**Client:** How can a binder grip a surface with so few side chains to hold? This site on a bacterial RidA family protein has a glycine-rich loop with exposed backbone, beside a helix that mixes aromatic, small and charged residues.

The target is: MSIHRKAHSGGVGYSLSTSVQGPGELIYVSGVIGTGDTLAEQTGSCFDQIEQALAAHGATLASVVRITSYLTSLDEYGDFSRIRGERFDDDLPSSTAVQVAGLLFDGLIEIDAIAFLPA

My starting minibinder, 83 residues long, is: SERRKKLYAILEDKEFKAGVKKAKAEAEAKGEKFSEEQFKAALRAAGKAYAKRKGLSEKEVLELLEAQFKNSLPEMYAIVMSN

Backbone model:
């Protein structure tokens, strides 16, 4: 079995770094804005939307090597972190989360992603 | 993973979070900054209390927390200090 992806796990629910090697497809998922009443619901919604966008390329959340998350408030950061930790297996993506002044549609969170699907 | 689930259970426990927040408040009341070393100490103390409350091994709880000290203190801080 060839290893096409390696992660340096050191984060709670994310990897400090990830690497990919060998032939494959890089998939760039545009930022998706969460829907729902709470940050936890909107975070789950973001990952559902990313999963759907990845499925168009034959990929899954397991293919994700990188995410960036944009939150309008850090007050409920733990809910975001928990949902992220639940949605990915042991090969966690690298991750950045930042607070922003606002998002379209009064969203609480927006997430973009980069995935790698080995050949 | 099982270890990741156990770690989140500790970090999101309300009494665990309150214990760490209390240590921060106490340091600041003394005119001290809540340093990285004070945060680690607070995590250990809250971890010991958590293990006792849940009937769990203190050694195992502290191992889970301390494994994150090198690379994940900011993430632990963000989780613990959130609501």
């Amino acid at each position: 079995m060839s290893i096409h992806r390696k992660a340096h796990s050191g984060g709670v629910g994310y990897s400090l770094s990830t690497s990919v090697q060998g032939p494959g497809e890089l998939i760039y998922v545009s930022g998706v804005i969460g829907t729902g009443d709470t940050l936890a619901e909107q975070t789950g919604s973001c990952f559902d939307q990313i999963e759907q966008a990845l499925a168009a390329h034959g990929a899954t959340l397991a293919s994700v090597v990188r995410i960036t998350s944009y939150l309008t408030s850090l007050d409920e950061y733990g809910d975001f972190s928990r949902i992220r930790g639940e949605r990915f297996d042991d090969d966690l993506p690298s991750s950045t989360a930042v607070q922003v002044a606002g998002l379209l549609f009064d969203g609480l969170i927006e997430i973009d992603a980069i995935a790698f699907l080995p050949a | 993973s099982e270890r990741r689930k156990k770690l989140y259970a500790i970090l999101e426990d309300k009494e665990f979070k309150a214990g760490v927040k209390k240590a921060k408040a106490e340091a600041e009341a003394k005119g001290e900054k809540f340093s990285e070393e004070q945060f680690k100490a607070a995590l250990r103390a809250a971890g010991k209390a958590y293990a006792k409350r849940k009937g769990l091994s203190e050694k195992e709880v502290l191992e889970l927390l301390e494994a994150q000290f090198k690379n994940s203190l900011p993430e632990m801080y963000a989780i613990v200090m959130s609501n």

**Consultant:** Binding there means displacing water from polar groups and compensating with hydrogen bonds and close packing. All structures here, and all verdicts on whether binding improves, weakens or holds, are computed rather than measured.

**Client:** What does S72G do in the binder's fifth helix?

**Consultant:** It is predicted to be advantageous, and this variant becomes the current lead. Binder Ser72 hydrogen-bonds to the backbone of target Gly10, Gly11 and Val12, whereas glycine only grazes Gly10 and Val12. Losing bonds does not explain a gain, but the serine may crowd the loop, or its bonds may not repay the cost of shedding water.

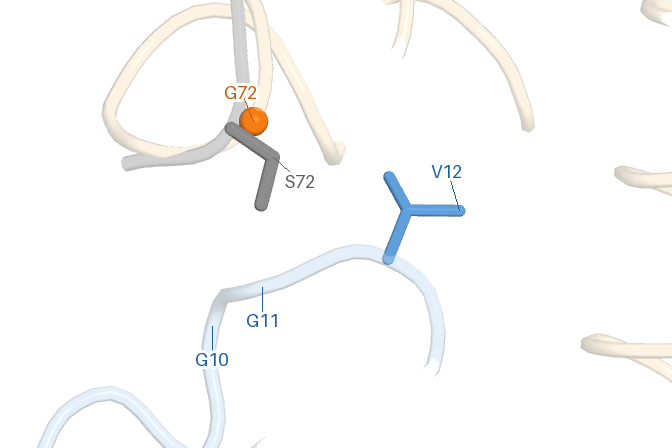
S72G beside target Gly10, Gly11 and Val12, with the old side chain gray, the new residue orange and the target's residues blue. The close-ups each come from a single predicted structure, whose polar contacts are dashed; the text goes by what most predictions agree on, which may be fewer bonds.

**Client:** And R53S, in the third helix?

**Consultant:** That replacement is predicted to be tolerated, with no real change. Neither arginine nor serine keeps hold of the target from there, and the current lead stands.

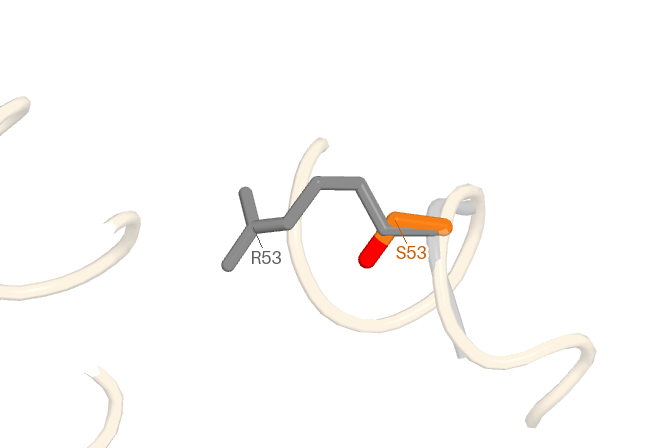
R53S, with no target residue near enough to show.

**Client:** What about E12L in the first helix?

**Consultant:** It is predicted to be advantageous and joins S72G in the current lead. Binder Glu12 forms a salt bridge with target Arg82. Leucine gives that up, but still rests against Arg82 and also reaches target Gly78. Covering the flat patch at a glycine and the arginine's hydrocarbon stem is probably worth more than an ion pair competing with water.

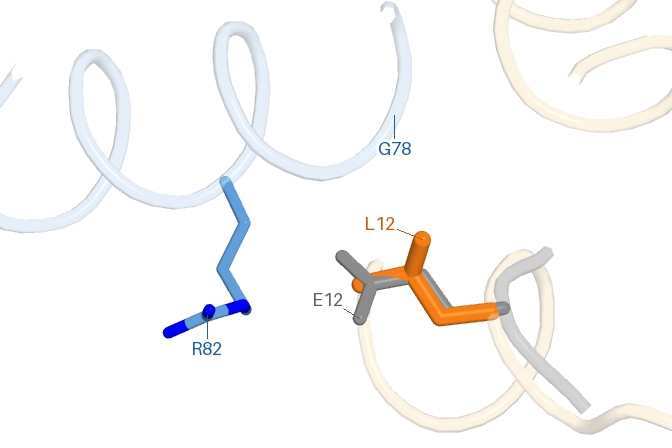
E12L with target Gly78 and Arg82.

**Client:** How does Q68A fare, in the fourth helix?

**Consultant:** It is predicted to be tolerated, but brings no gain and is set aside. Binder Gln68 lies against target Val12, which alanine scarcely reaches. A new backbone hydrogen bond between binder Gly72 and target Gly10 may offset the loss.

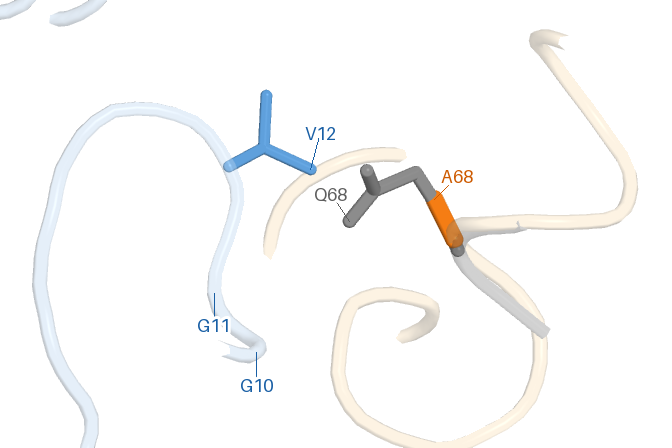
Q68A near target Gly10, Gly11 and Val12.

**Client:** Suppose R53S is made on the current lead, now carrying Leu12?

**Consultant:** Again it is predicted to be tolerated and neutral. The position still has no lasting contact with the target, and Arg53 stays.

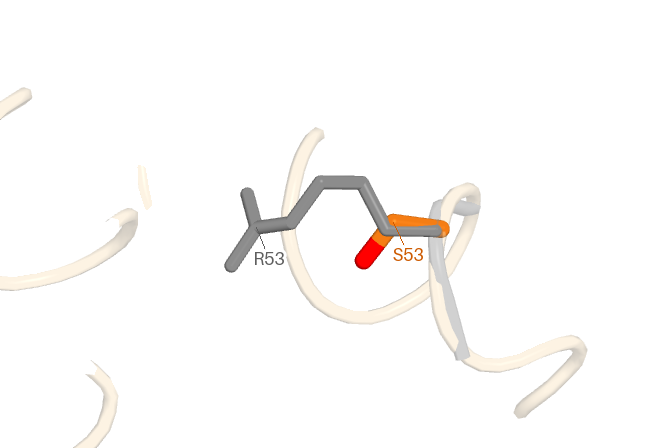
R53S, without any target residue in drawing range.

**Client:** What happens with L7V in the first helix?

**Consultant:** Valine is predicted to be tolerated, leaving the current lead in place. Like leucine, it meets target Val12, so the nonpolar contact survives. Binder Asn71 gains a hydrogen bond to the backbone of target Ser9, without evident benefit.

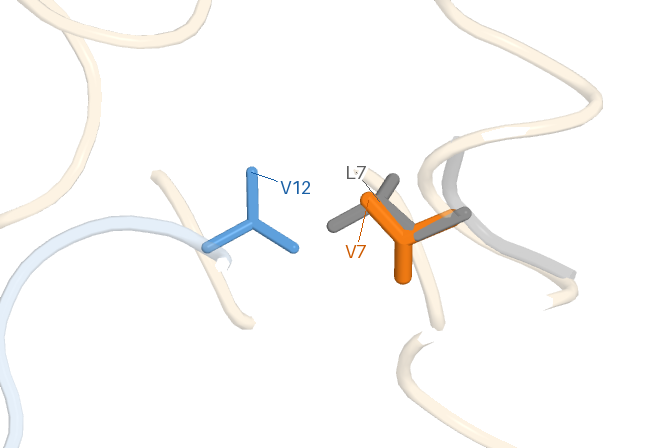
L7V next to target Val12.

**Client:** And L7M?

**Consultant:** This too is predicted to be tolerated, with no advantage, so Leu7 remains. Methionine only brushes target Val12. Binder Gln68 and Asn71 gain hydrogen bonds to the target backbone at Val12 and Ser9, while binder Asn71 and Glu75 lose their packing against Leu16 and Val12, respectively. These shifts may cancel.

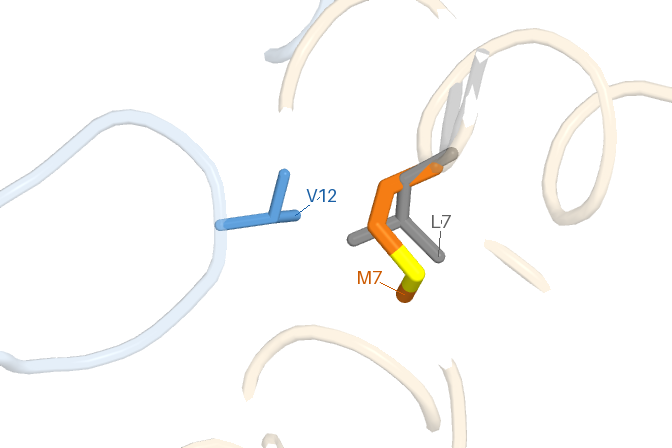
L7M next to target Val12.

**Client:** How about Q68Y?

**Consultant:** The variant is level with the current lead: tyrosine is predicted to be tolerated and is not kept. It leans on target Val12 as glutamine does, and the ring appears to add nothing.

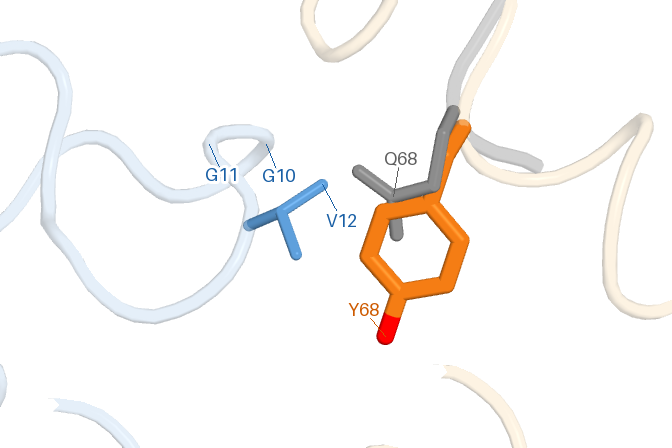
Q68Y alongside target Gly10, Gly11 and Val12.

**Client:** What of S1N, at the binder's amino terminus?

**Consultant:** It is predicted to be tolerated, making too little difference to be adopted. A glancing contact with target Asp89 gives way to a hydrogen bond with target Asp90. At a presumably mobile chain end, such a bond may be worth little.

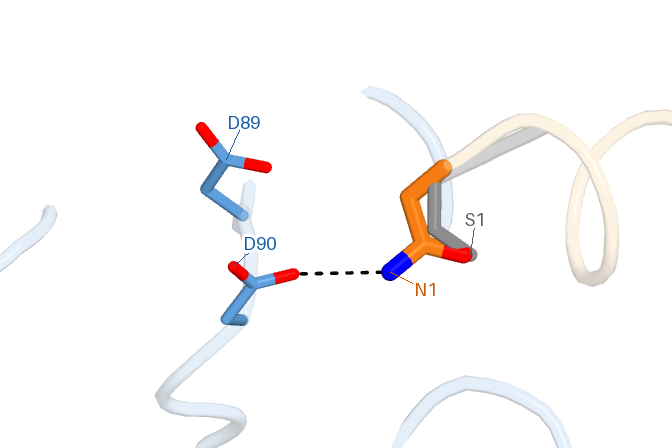
S1N with target Asp89 and Asp90.

**Client:** What if E36D, in the third helix, comes together with Q68A?

**Consultant:** The pair is predicted to be advantageous, and both enter the current lead. Binder position 36 has no persistent target contact with either acid, and Ala68 swaps glutamine's packing against target Val12 for light contact with Gly11 and Val12. The contacts do not explain the gain. Q68A alone is neutral and E36D is not seen alone, so neither can take sole credit.

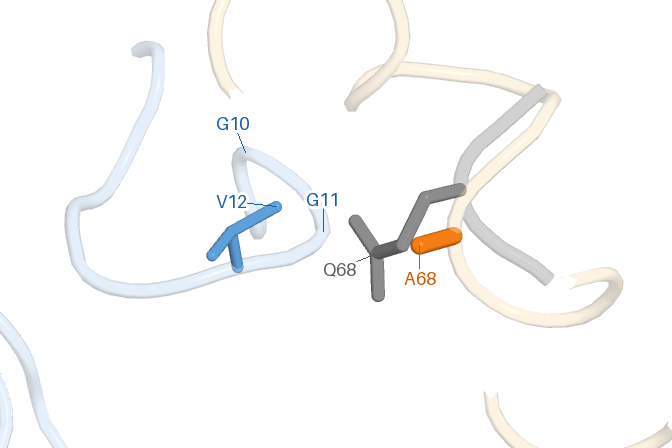
Q68A, one of the paired replacements, near target Gly10, Gly11 and Val12.

**Client:** And L12Y combined with N71K?

**Consultant:** Together they are predicted to be severely damaging, and neither is kept. Binder Tyr12 stays against target Arg82 and hydrogen-bonds to its backbone, but loses leucine's contact with Gly78. In the loop before the binder's fifth helix, Lys71 still meets target Leu16 and bonds to His8, but gives up asparagine's bond to the Ser9 backbone and its packing against Gly10. Either replacement, or both, could be responsible.

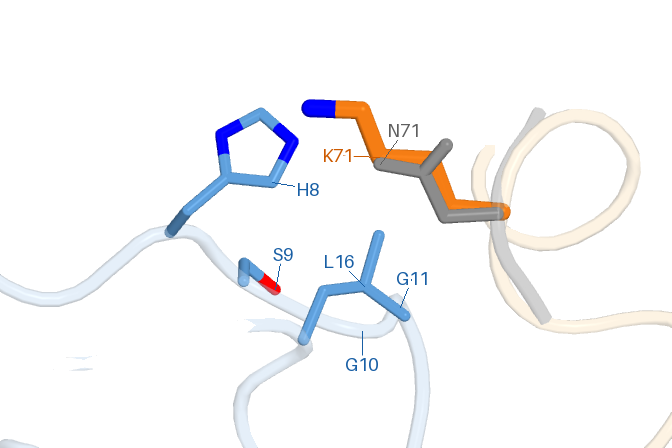
N71K among target His8, Ser9, Gly10, Gly11 and Leu16.

**Client:** How do A68I and I79T do together?

**Consultant:** This combination is predicted to be strongly damaging, so the current lead holds. Binder Ile68 sits more firmly than alanine against target Gly11 and Val12. In the fifth helix, however, Thr79 hardly reaches target Tyr77, Gly78 and Ser81, which Ile79 covers. Losing that nonpolar cover is a plausible cause, since position 68 accepts several sizes, but neither replacement is isolated.

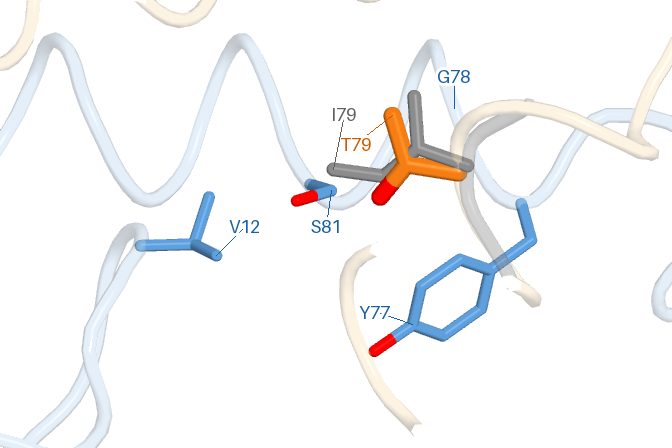
I79T with target Val12, Tyr77, Gly78 and Ser81.

**Client:** What does R44K do in the third helix?

**Consultant:** It is predicted to be tolerated, with essentially no effect, and is not carried forward. The charge is conserved, and neither side chain steadily engages the target.

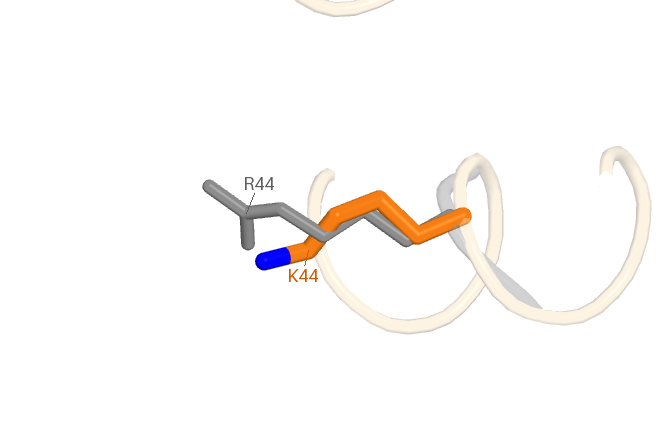
R44K, with no target residue close enough to appear.

**Client:** And E75M, in the fifth helix?

**Consultant:** Methionine is predicted to be severely damaging and is dropped. Binder Glu75 hydrogen-bonds to target Tyr77 and Ser81 and forms a salt bridge with Arg84. Methionine preserves the packing against target Val12, Tyr14 and Tyr77 but none of those polar links, which suggests that the carboxylate matters. Elsewhere, target Val12 gains binder Ile79 and loses Leu7, and binder Ser82 slips off target Tyr77.

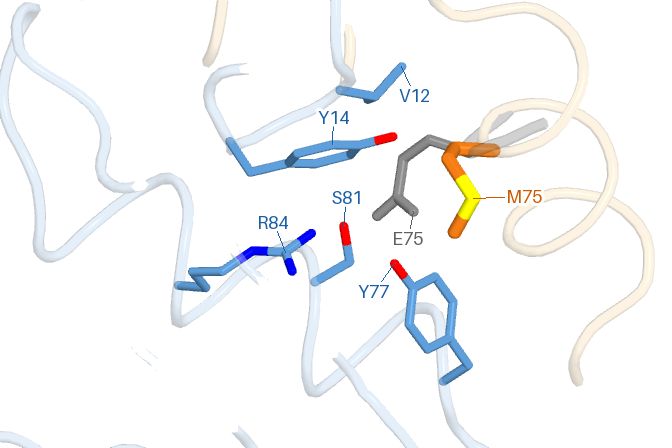
E75M among target Val12, Tyr14, Tyr77, Ser81 and Arg84.

**Client:** What about R4P in the first helix?

**Consultant:** It is predicted to be damaging, so the binder keeps Arg4. The arginine hydrogen-bonds to the backbone of target Gly85, Phe88 and Asp89 and lies against Leu92, apparently suiting the free carbonyls where the target helix ends. Proline holds no contact, cannot donate hydrogen bonds and might also disturb its own helix.

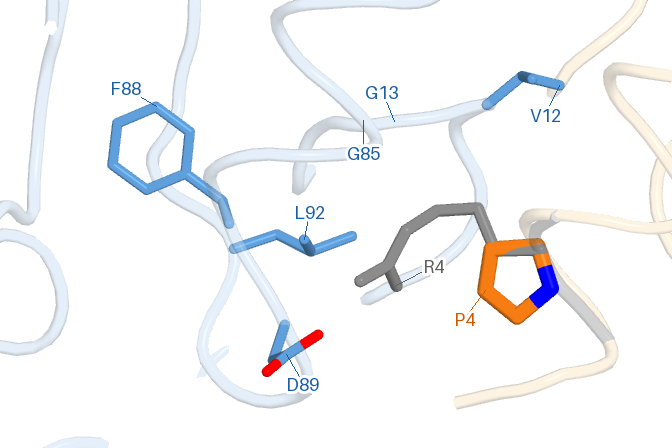
R4P with target residues including Gly85, Phe88, Asp89 and Leu92.

**Client:** And L11R, in that same binder helix?

**Consultant:** Arginine here is predicted to be highly damaging and is rejected. Binder Leu11 only skims target Val12, while arginine bonds to the backbone of target Gly11. Yet binder Leu7 and Tyr8 both lose their packing against Val12. Binder Arg4 also rearranges, losing its bond to target Phe88 while gaining contact with Gly11 and a salt bridge with Asp89. A long, charged side chain seems to disrupt the nonpolar cluster around Val12.

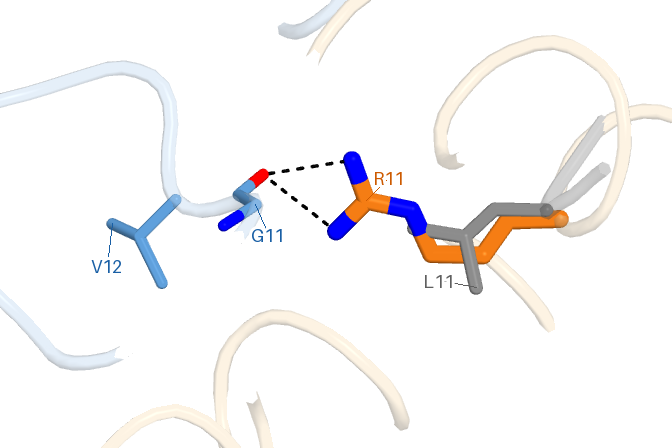
L11R beside target Gly11 and Val12.

**Client:** How does E75F fare?

**Consultant:** It is predicted to be severely damaging, and the current lead is unchanged. Phenylalanine meets target Val12 and Tyr14 but loses glutamate's links to Tyr77, Ser81 and Arg84. Neighbouring contacts shift too, with binder Leu7 leaving target Val12 and binder Asn83 no longer resting against target Asp75. As with methionine, nonpolar bulk apparently cannot replace the polar network.

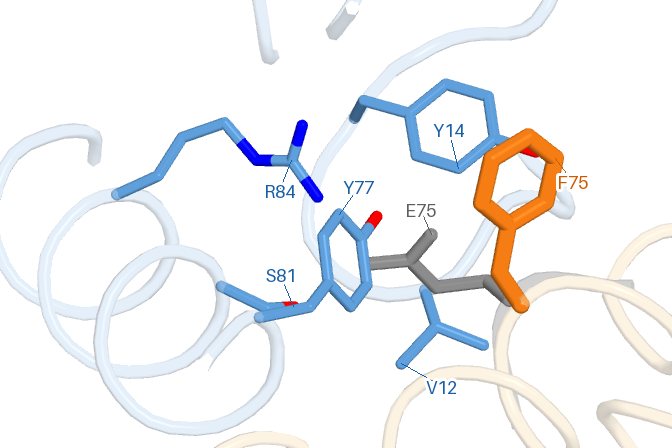
E75F among target Val12, Tyr14, Tyr77, Ser81 and Arg84.

**Client:** Which design comes out best overall?

**Consultant:** The one carrying E12L, E36D, Q68A and S72G. It is predicted to be far better than the start, and its interface is modelled with confidence.

Its sequence is: SERRKKLYAILLDKEFKAGVKKAKAEAEAKGEKFSDEQFKAALRAAGKAYAKRKGLSEKEVLELLEAAFKNGLPEMYAIVMSN

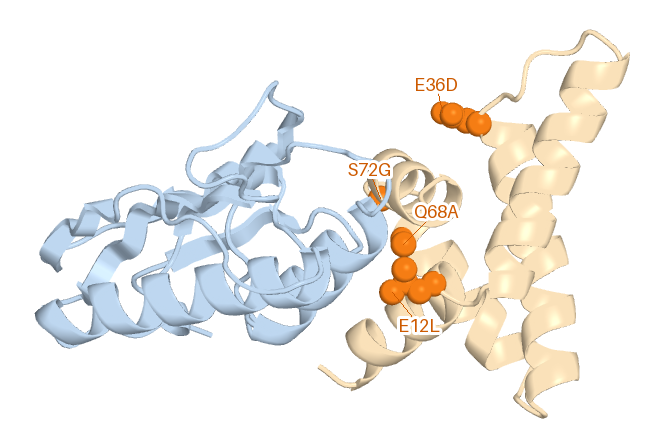
The whole final complex, with the target pale blue, the binder pale orange and side chains that differ from the start as orange spheres.

**Client:** So what does this target want from a binder?

**Consultant:** The predictions favor two polar anchors on the binder: Glu75 for target Tyr77, Ser81 and Arg84, and Arg4 for the backbone at the end of the target helix. Around these they favor nonpolar cover, with binder Leu12 and probably Ile79 over target Gly78, and Leu7 and Leu11 near target Val12. Binder Tyr8 spans target Val12 and the helix, and binder Asn71 reaches target Ser9, though neither is tested alone. Beside the glycine-rich loop, they prefer glycine to serine at binder position 72, while 68 is permissive, with alanine favored alongside Asp36.

They argue against nonpolar replacements for binder Glu75, proline at 4, arginine at 11, and the pairs L12Y with N71K and A68I with I79T. An added hydrogen bond is no guarantee of better predicted binding, especially when it costs existing packing.